# A nanobody against bacterial single-stranded DNA-binding protein

The starting design was a nanobody whose three binding loops, the CDRs, lay against a helix of a bacterial single-stranded DNA-binding protein, while its framework reached a neighbouring loop.

Target sequence: MWNNRVILSGNLVKDVEVKVTEGESSKHVANFTVAVQRPQSKDAVADFINCVAWGQPADYLGQYGKKGSHITIEGELRTRNYERDGQKVYVTEIYVSSCHVEKKKDIEESMEEE

Starting nanobody: QVQLQESGGGLVQAGGSLRLSCAVSGIRSSDAIRYWYRQAPGKQRELVAIIFMDDRTVYADSAKGRFTISRDNTKNTVYLQMDNLKPEDTAVYYCNALYNMQYYWGQGTQVTVSS

Predicted complex (target, then binder):
Amino acid sequence: MWNNRVILSGNLVKDVEVKVTEGESSKHVANFTVAVQRPQSKDAVADFINCVAWGQPADYLGQYGKKGSHITIEGELRTRNYERDGQKVYVTEIYVSSCHVEKKKDIEESMEEE
Amino acid sequence: QVQLQESGGGLVQAGGSLRLSCAVSGIRSSDAIRYWYRQAPGKQRELVAIIFMDDRTVYADSAKGRFTISRDNTKNTVYLQMDNLKPEDTAVYYCNALYNMQYYWGQGTQVTVSS
Repeated sequence: MWNNRVILSGNLVKDVEVKVTEGESSKHVANFTVAVQRPQSKDAVADFINCVAWGQPADYLGQYGKKGSHITIEGELRTRNYERDGQKVYVTEIYVSSCHVEKKKDIEESMEEE
Repeated sequence: QVQLQESGGGLVQAGGSLRLSCAVSGIRSSDAIRYWYRQAPGKQRELVAIIFMDDRTVYADSAKGRFTISRDNTKNTVYLQMDNLKPEDTAVYYCNALYNMQYYWGQGTQVTVSS
């Protein structure tokens, strides 16, 4: 068994948009970016992590994922490429297997328990 | 328990229109993302349309401009208005809901478009 697992939390950069792919067996997908703050940074330095979700996770994010929402995702790293100006551009992104959009109420309840 | 029931299928001439209905029980329609799928003979099931809880819609390319998904939350019902039907639209149409991270499916309704 090969290990490829990512778990992270951060904030959505934009509202999540669900699209339907062209071709055989039309599928629904969401491409989105999560801003992950570095633990040692006071100046809100963040890493912008490319993510993709298909099917149920995509629809969930399309419904609940607004700009600024705090989310937790789990998935695996994958690469893809595309051509730009005659050259391949490689992108690493998280293929989401599960996700959760945190509500203000959920956050407040967690802080109170601590 | 969540149950979905499609209705409104049948035989229609090419160029005609048909409106499908999907009633849900066991949940409120307003608490779920609702979908229409279809499956033609010998083909895989494909997405036709999505309606989110805030009524935003997404359509497959094959449906854009001809089909309209809508809902009436007072009747717990989602509709698919199909206009300018073509023989290639012949399929079993399924309604589907995503509620509480679970998909629930109807049994399907046959739509047949004759040339």

All structures and binding changes described here were computed predictions, not observations. Residues are numbered sequentially along each chain, not by an antibody scheme.

In CDR1, the binder's Ile33 rested on the target's Asp59 and Gln63, and Tyr35 hydrogen-bonded to Asp59. CDR2 placed Phe52 and Met53 against the same helix, while CDR3 gathered Leu98, Met101 and Tyr103 around the target's Gln56. The binder's Leu47 and Ile50 met the target's loop at His28. Each mutant was compared with the parent, meaning the best design up to that point.

## CDR2 and CDR3 along the helix

Against the parent, the F52W and M101F mutant lost on predicted affinity. The binder's Phe52 had lain against the target's Val18, Asp59, Gly62 and Gln63; tryptophan traded the packing with Asp59 for a hydrogen bond to its backbone. Phe101 kept methionine's contact with the target's Tyr60 and its backbone bond to Gln56, but no longer packed against Gln56. Either larger ring may have fitted less well.

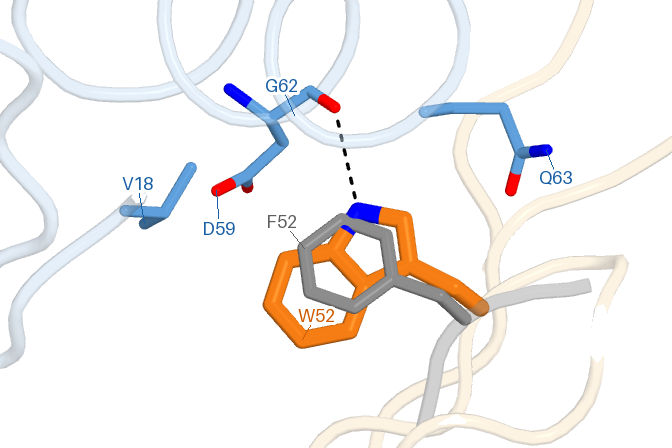
F52W beside the target's Val18, Asp59, Gly62 and Gln63, with the old side chain gray, the new one orange and target residues blue. These views use one predicted model apiece and draw its polar contacts as dashes; the text follows the consensus of the predictions, so the two can differ.

Honestly, the N100G mutant looked like a wash in the prediction. Neither asparagine nor glycine at this CDR3 position made lasting contact with the target, so there was apparently little to lose. The substitution was not kept.

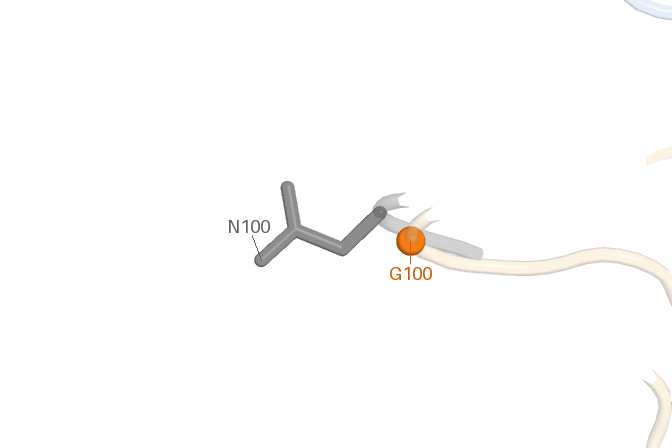
N100G, with no target residue near enough to be drawn.

Once M53S was made, the binder was expected to grip far more loosely than the parent. Its Met53 had lain against the target's Gln63 and Tyr64, with a backbone hydrogen bond to Gln63. The mutant could not be placed reliably, but short, polar serine probably could not replace methionine's long nonpolar surface.

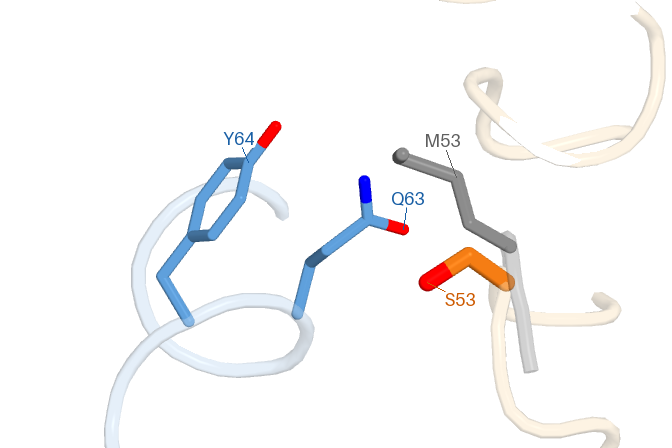
M53S with the target's Gln63 and Tyr64.

F52G greatly weakened predicted binding. Glycine removed the ring that had spanned the target's Val18 and helix, and no dependable binding position emerged. Lost packing and a more flexible CDR2 were both plausible causes.

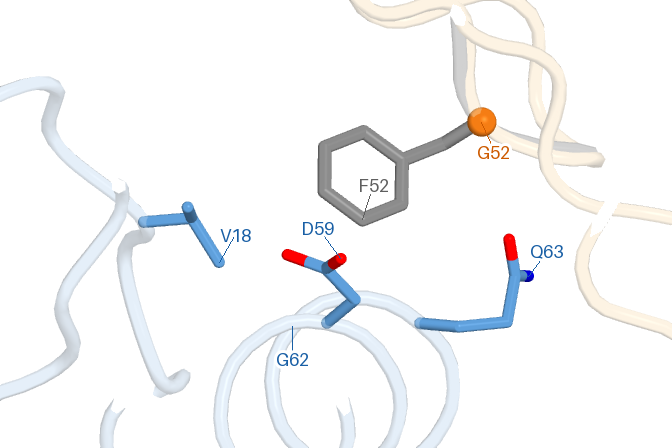
F52G laid onto the parent's pose, with the target's Val18, Asp59, Gly62 and Gln63.

Under D54H and R56P together, the modelled interaction was strongly disfavoured. The binder's Asp54 had only grazed the target's Gln63 and Lys66, whereas Arg56 had hydrogen-bonded to the backbone of Gly62, despite lying near the like-charged Lys66. Proline could not donate that bond and might have bent the loop, though the mutant's placement was too uncertain to tell.

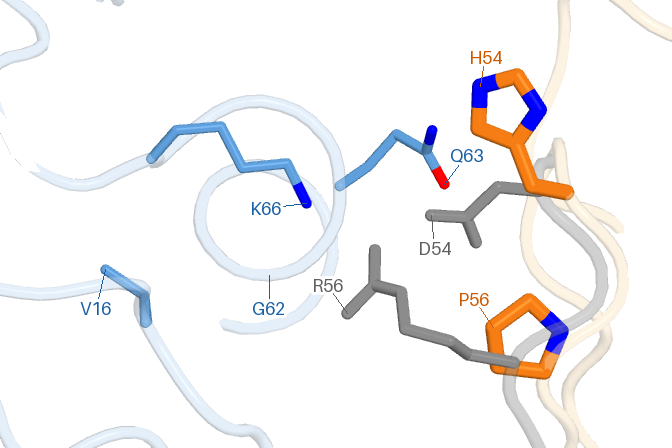
R56P and D54H with the target's Val16, Gly62, Gln63 and Lys66.

Once N100G and Y103A were introduced, the predicted interaction strengthened. The binder's Tyr103 had packed against the target's Gln56 and hydrogen-bonded to its backbone and to Asp59. Alanine merely brushed Gln56, as Gly100 did Tyr60 and Tyr64. However, the binder's Tyr35 and Asn96 now reached Gln56, and Met101 reached Pro57, while framework contacts with the target's Val20 and Ser25 disappeared, as did a like-charge approach to Glu22.

Since N100G alone had been neutral, removing the bulky tyrosine probably let the binder settle differently. This mutant became the parent.

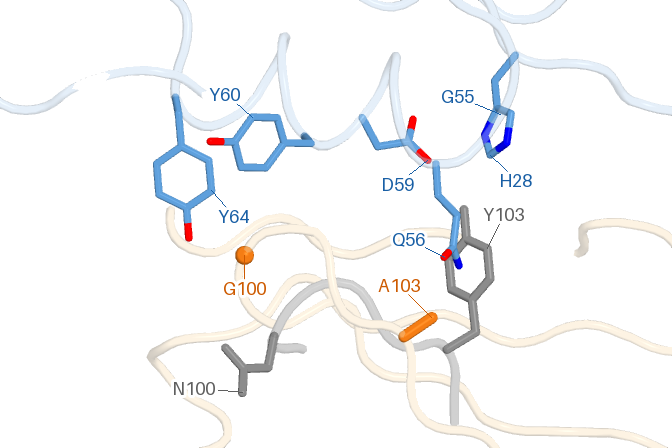
Y103A and N100G with the target's His28, Gly55, Gln56, Asp59, Tyr60 and Tyr64.

## The helix face and the adjoining loop

Against this new parent, the Y35F and L98A mutant lost heavily on predicted affinity. Lacking the hydroxyl, the binder's Phe35 still touched the target's Asp59 but lost the hydrogen bond to it, along with contact with Gln56. Ala98 fell short of Gln56 and Tyr60, both of which leucine had reached. The bond from the binder's Asn96 to Gln56 also went. Either substitution could have accounted for the loss.

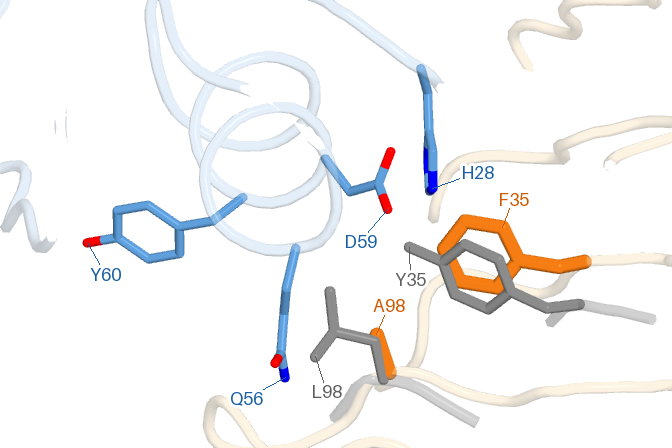
Y35F and L98A with the target's His28, Gln56, Asp59 and Tyr60.

The I50T mutant looked like an improvement in the prediction. Threonine touched the target's His28 just as isoleucine had, and the binder's Val58 now joined it there. Meanwhile Phe52 lost contact with the target's Val18 and Gln63, and Arg56 lost its bond to Gly62. A smaller, more polar side chain may have suited the histidine, but the contacts did not clearly explain the gain. I50T was carried forward.

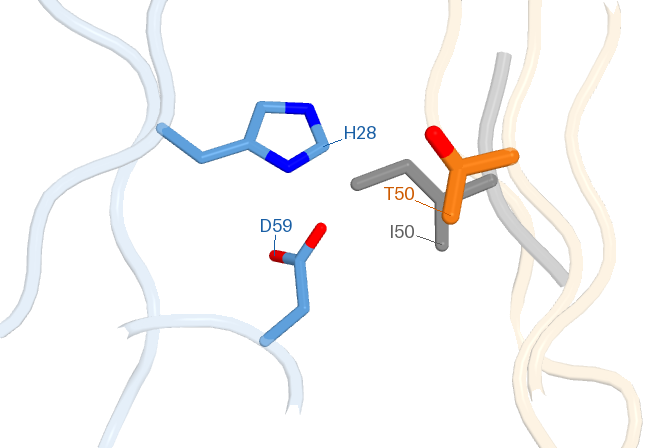
I50T with the target's His28 and Asp59.

With L98Y made, the binder was expected to hold the target more loosely than the parent did. Tyrosine met the same target residues as leucine, Gln56 and Tyr60, but the binder's Met101 shifted from the target's Pro57 to His100. The larger ring may have displaced its CDR3 neighbour.

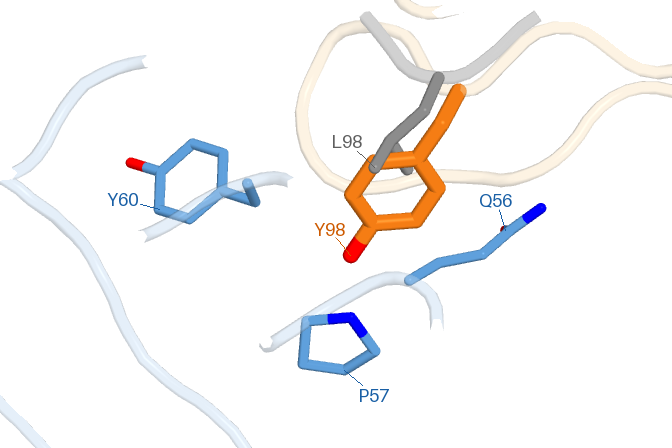
L98Y with the target's Gln56, Pro57 and Tyr60.

## CDR1 and its neighbours at the helix

I33L with F52R sharply weakened predicted binding. In the parent, the binder's Ile33 and Phe52 both rested on the target's Asp59, and Ile33 also touched Gln63. Arginine might seem a natural partner for aspartate, yet no trustworthy pose resulted. Losing the flat ring, changing the branching at position 33, or both may have spoiled the fit.

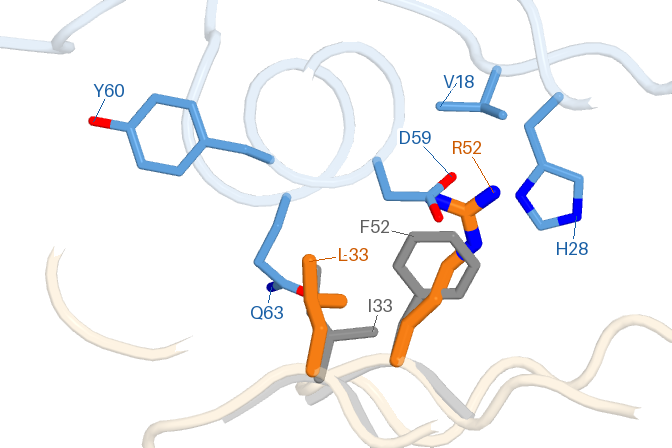
F52R and I33L laid onto the parent's pose, with the target's Val18, His28, Asp59, Tyr60 and Gln63.

Under I33G and F52N, the computed interaction was heavily disfavoured. These substitutions stripped nonpolar bulk from the same binder side chains over the target's Asp59, and the binding position again stayed unresolved. Even a polar stretch of helix presents carbon atoms, which glycine and asparagine would probably cover poorly.

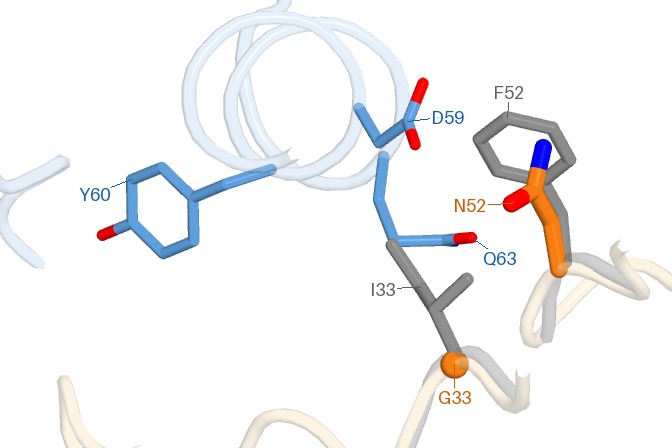
I33G and F52N laid onto the parent's pose, with the target's Asp59, Tyr60 and Gln63.

Once D54H was introduced alone, the predicted interaction persisted essentially unaltered. Histidine hydrogen-bonded to the target's Gln63, which aspartate had only skimmed, and the binder's Arg56 gained a bond to the backbone of Val18. Such bonds may simply replace bonds to water. D54H was not kept, but its neutrality suggested that proline had caused the earlier loss with D54H and R56P, albeit in a different parent.

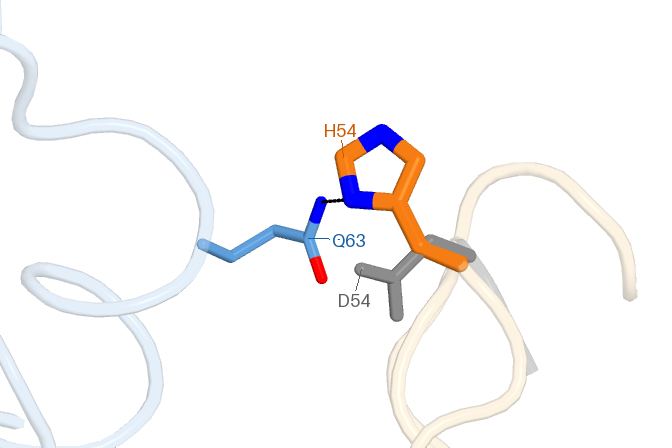
D54H with the target's Gln63.

Against the parent, the I33N and L98F mutant lost badly on predicted affinity. The binder's Asn33 hydrogen-bonded to the target's Gln63 but gave up isoleucine's packing against Asp59 and Gln63. Phe98 stayed on Gln56 while exchanging Tyr60 for Pro57, and the backbone bond from the binder's Met53 to Gln63 disappeared. The new polar contact apparently did not offset the combined disturbance.

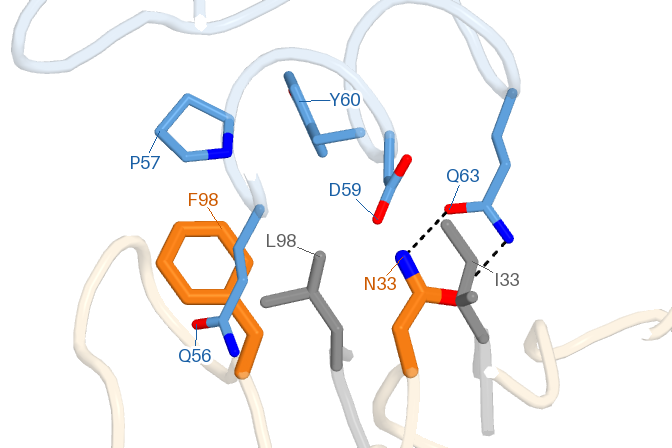
L98F and I33N with the target's Gln56, Pro57, Asp59, Tyr60 and Gln63.

The Y35H and F52H mutant looked like a large step backward in the prediction. The binder's Tyr35 and Phe52 had both covered the target's Asp59, with the tyrosine also bonding to it and touching Gln56. Histidine's smaller, more polar ring may have preserved neither reach nor packing, though no firm pose was available to check this.

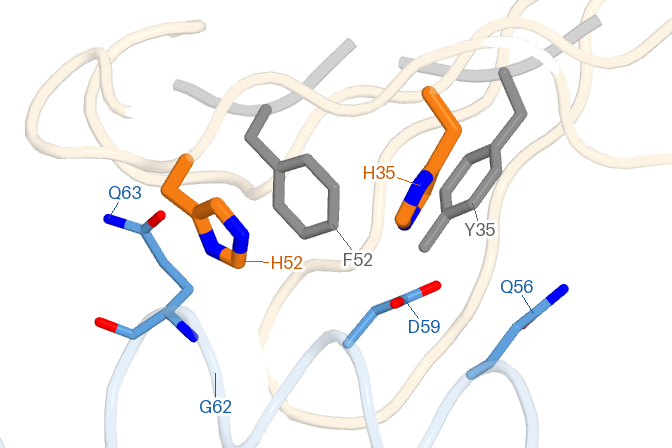
Y35H and F52H with the target's Gln56, Asp59, Gly62 and Gln63.

## The edges of the site

Once V58I and A103S were made, the binder was expected to grip more tightly than the parent. Its Ile58 offered a slightly larger nonpolar surface to the target's Val20 and His28, which valine had also touched. Ser103 hydrogen-bonded to the target's Gln56 without restoring tyrosine's bulk. The binder's Phe52 regained Gln63, Arg56 regained Gly62, and Met101 reached the target's Ser98. Their separate shares were unknown, and both substitutions passed into the new parent.

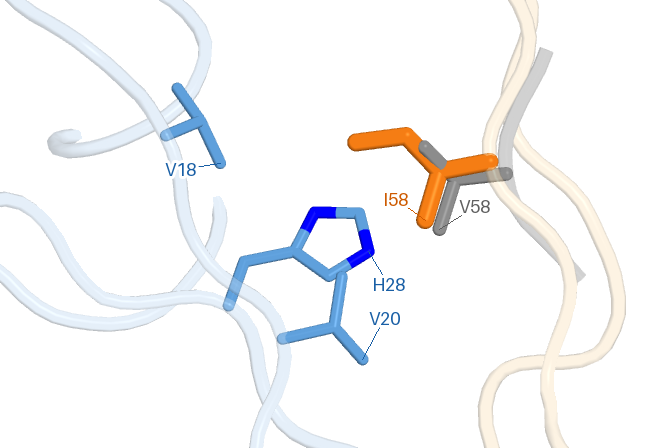
V58I with the target's Val18, Val20 and His28.

T50H with M101F severely weakened predicted binding. The binder's His50 added hydrogen bonds to the target's His28 and Asp59, while Phe101 kept methionine's contacts with Pro57, Tyr60, Ser98 and Cys99. However, the binder's Ile58 slid from Val20 to Val18, and Arg56 approached the target's positive Lys66. The rigid rings may have forced a poorer overall fit despite the added bonds.

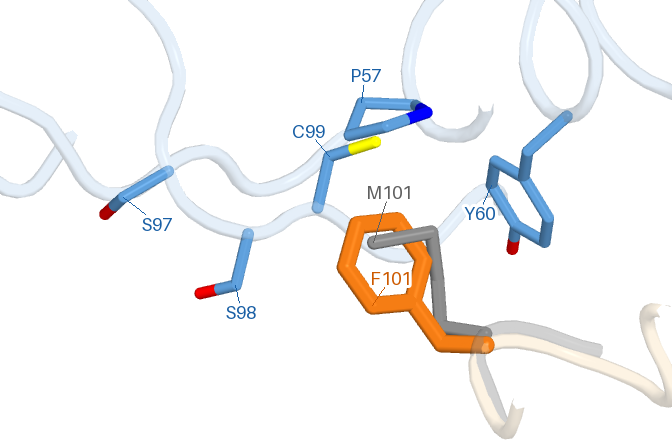
M101F with the target's Pro57, Tyr60, Ser97, Ser98 and Cys99.

Under R34M and I58V, the modelled interaction was disfavoured. The binder's position 34 had no stable target contact with either side chain, and Val58 still touched the target's Val20 and His28. Yet Arg56 lost its bond to Gly62, and Met101 left the target's Ser98 and Cys99. This was consistent with a benefit from isoleucine, although R34M could have acted indirectly through the binder's own structure.

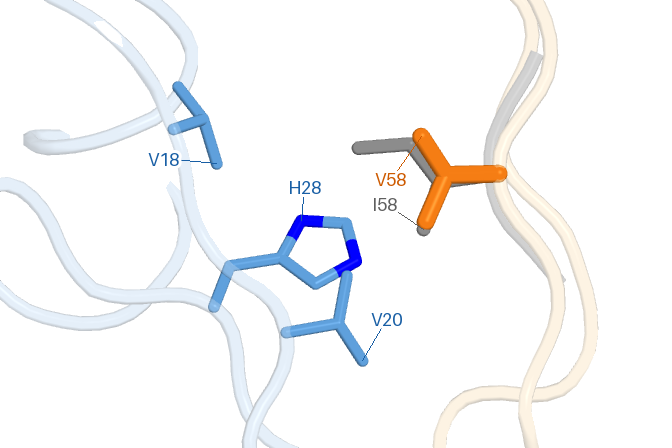
I58V with the target's Val18, Val20 and His28.

Once M53F and I58Q were introduced, the predicted interaction weakened greatly. The binder's Phe53 retained methionine's contacts with the target's Gln63 and Tyr64, and Gln58 stayed against Val20 and His28, adding a hydrogen bond to the latter. However, Phe52 lost Gln63 and Arg56 lost Gly62. A polar amide beside valine or a stiff ring against the helix might have unsettled CDR2.

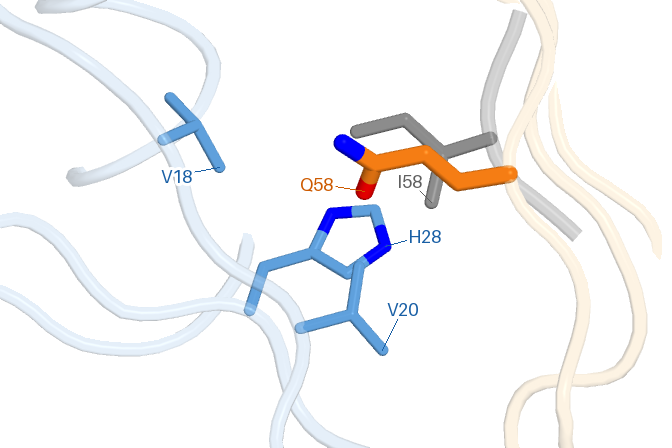
I58Q with the target's Val18, Val20 and His28.

## What the target wants from a binder

The best design arose from the V58I and A103S mutant and differed from the start by I50T, V58I, N100G and Y103S. Its predicted binding was far better than the starting design's, and its interface was modelled with confidence.

Final nanobody: QVQLQESGGGLVQAGGSLRLSCAVSGIRSSDAIRYWYRQAPGKQRELVATIFMDDRTIYADSAKGRFTISRDNTKNTVYLQMDNLKPEDTAVYYCNALYGMQSYWGQGTQVTVSS

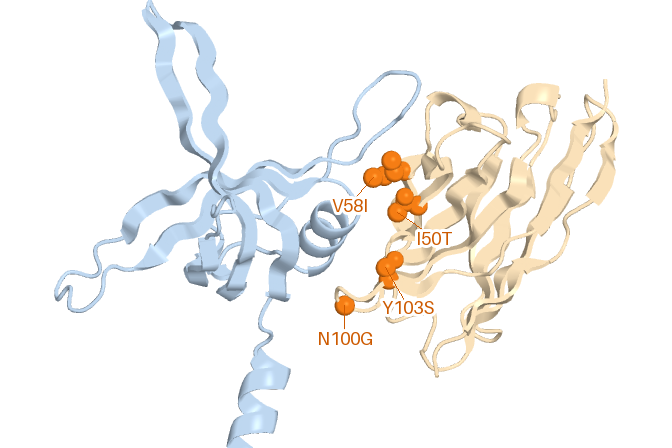
The whole final complex, with the target pale blue, the binder pale orange and side chains that differ from the start as orange spheres.

The predictions favoured covering the target's helix, from Asp59 to Tyr64, with the binder's branched Ile33, aromatic Phe52 and long, nonpolar Met53. Tyr35 supplied a hydrogen bond to Asp59, and Arg56 one to the backbone of Gly62. Around the target's Gln56, they favoured leucine at binder position 98, polar Asn96, and a small residue such as serine at 103, with flexible Met101 stretching from the helix to the nearby strand. At the target's loop, compact Thr50 suited His28, and nonpolar Ile58 suited Val20 and His28. Binder positions 54 and 100 tolerated the substitutions tried.

The predictions argued against shrinking the binder's Phe52 or Met53 and against an aromatic ring at 98. With less certainty, because these came in pairs, they disfavoured replacing Ile33 or Tyr35, proline at 56, glutamine at 58, and rings at 50, 53 or 101. Overall, they favoured side chains sized to let their neighbours fit, and an extra hydrogen bond was no guarantee of a gain.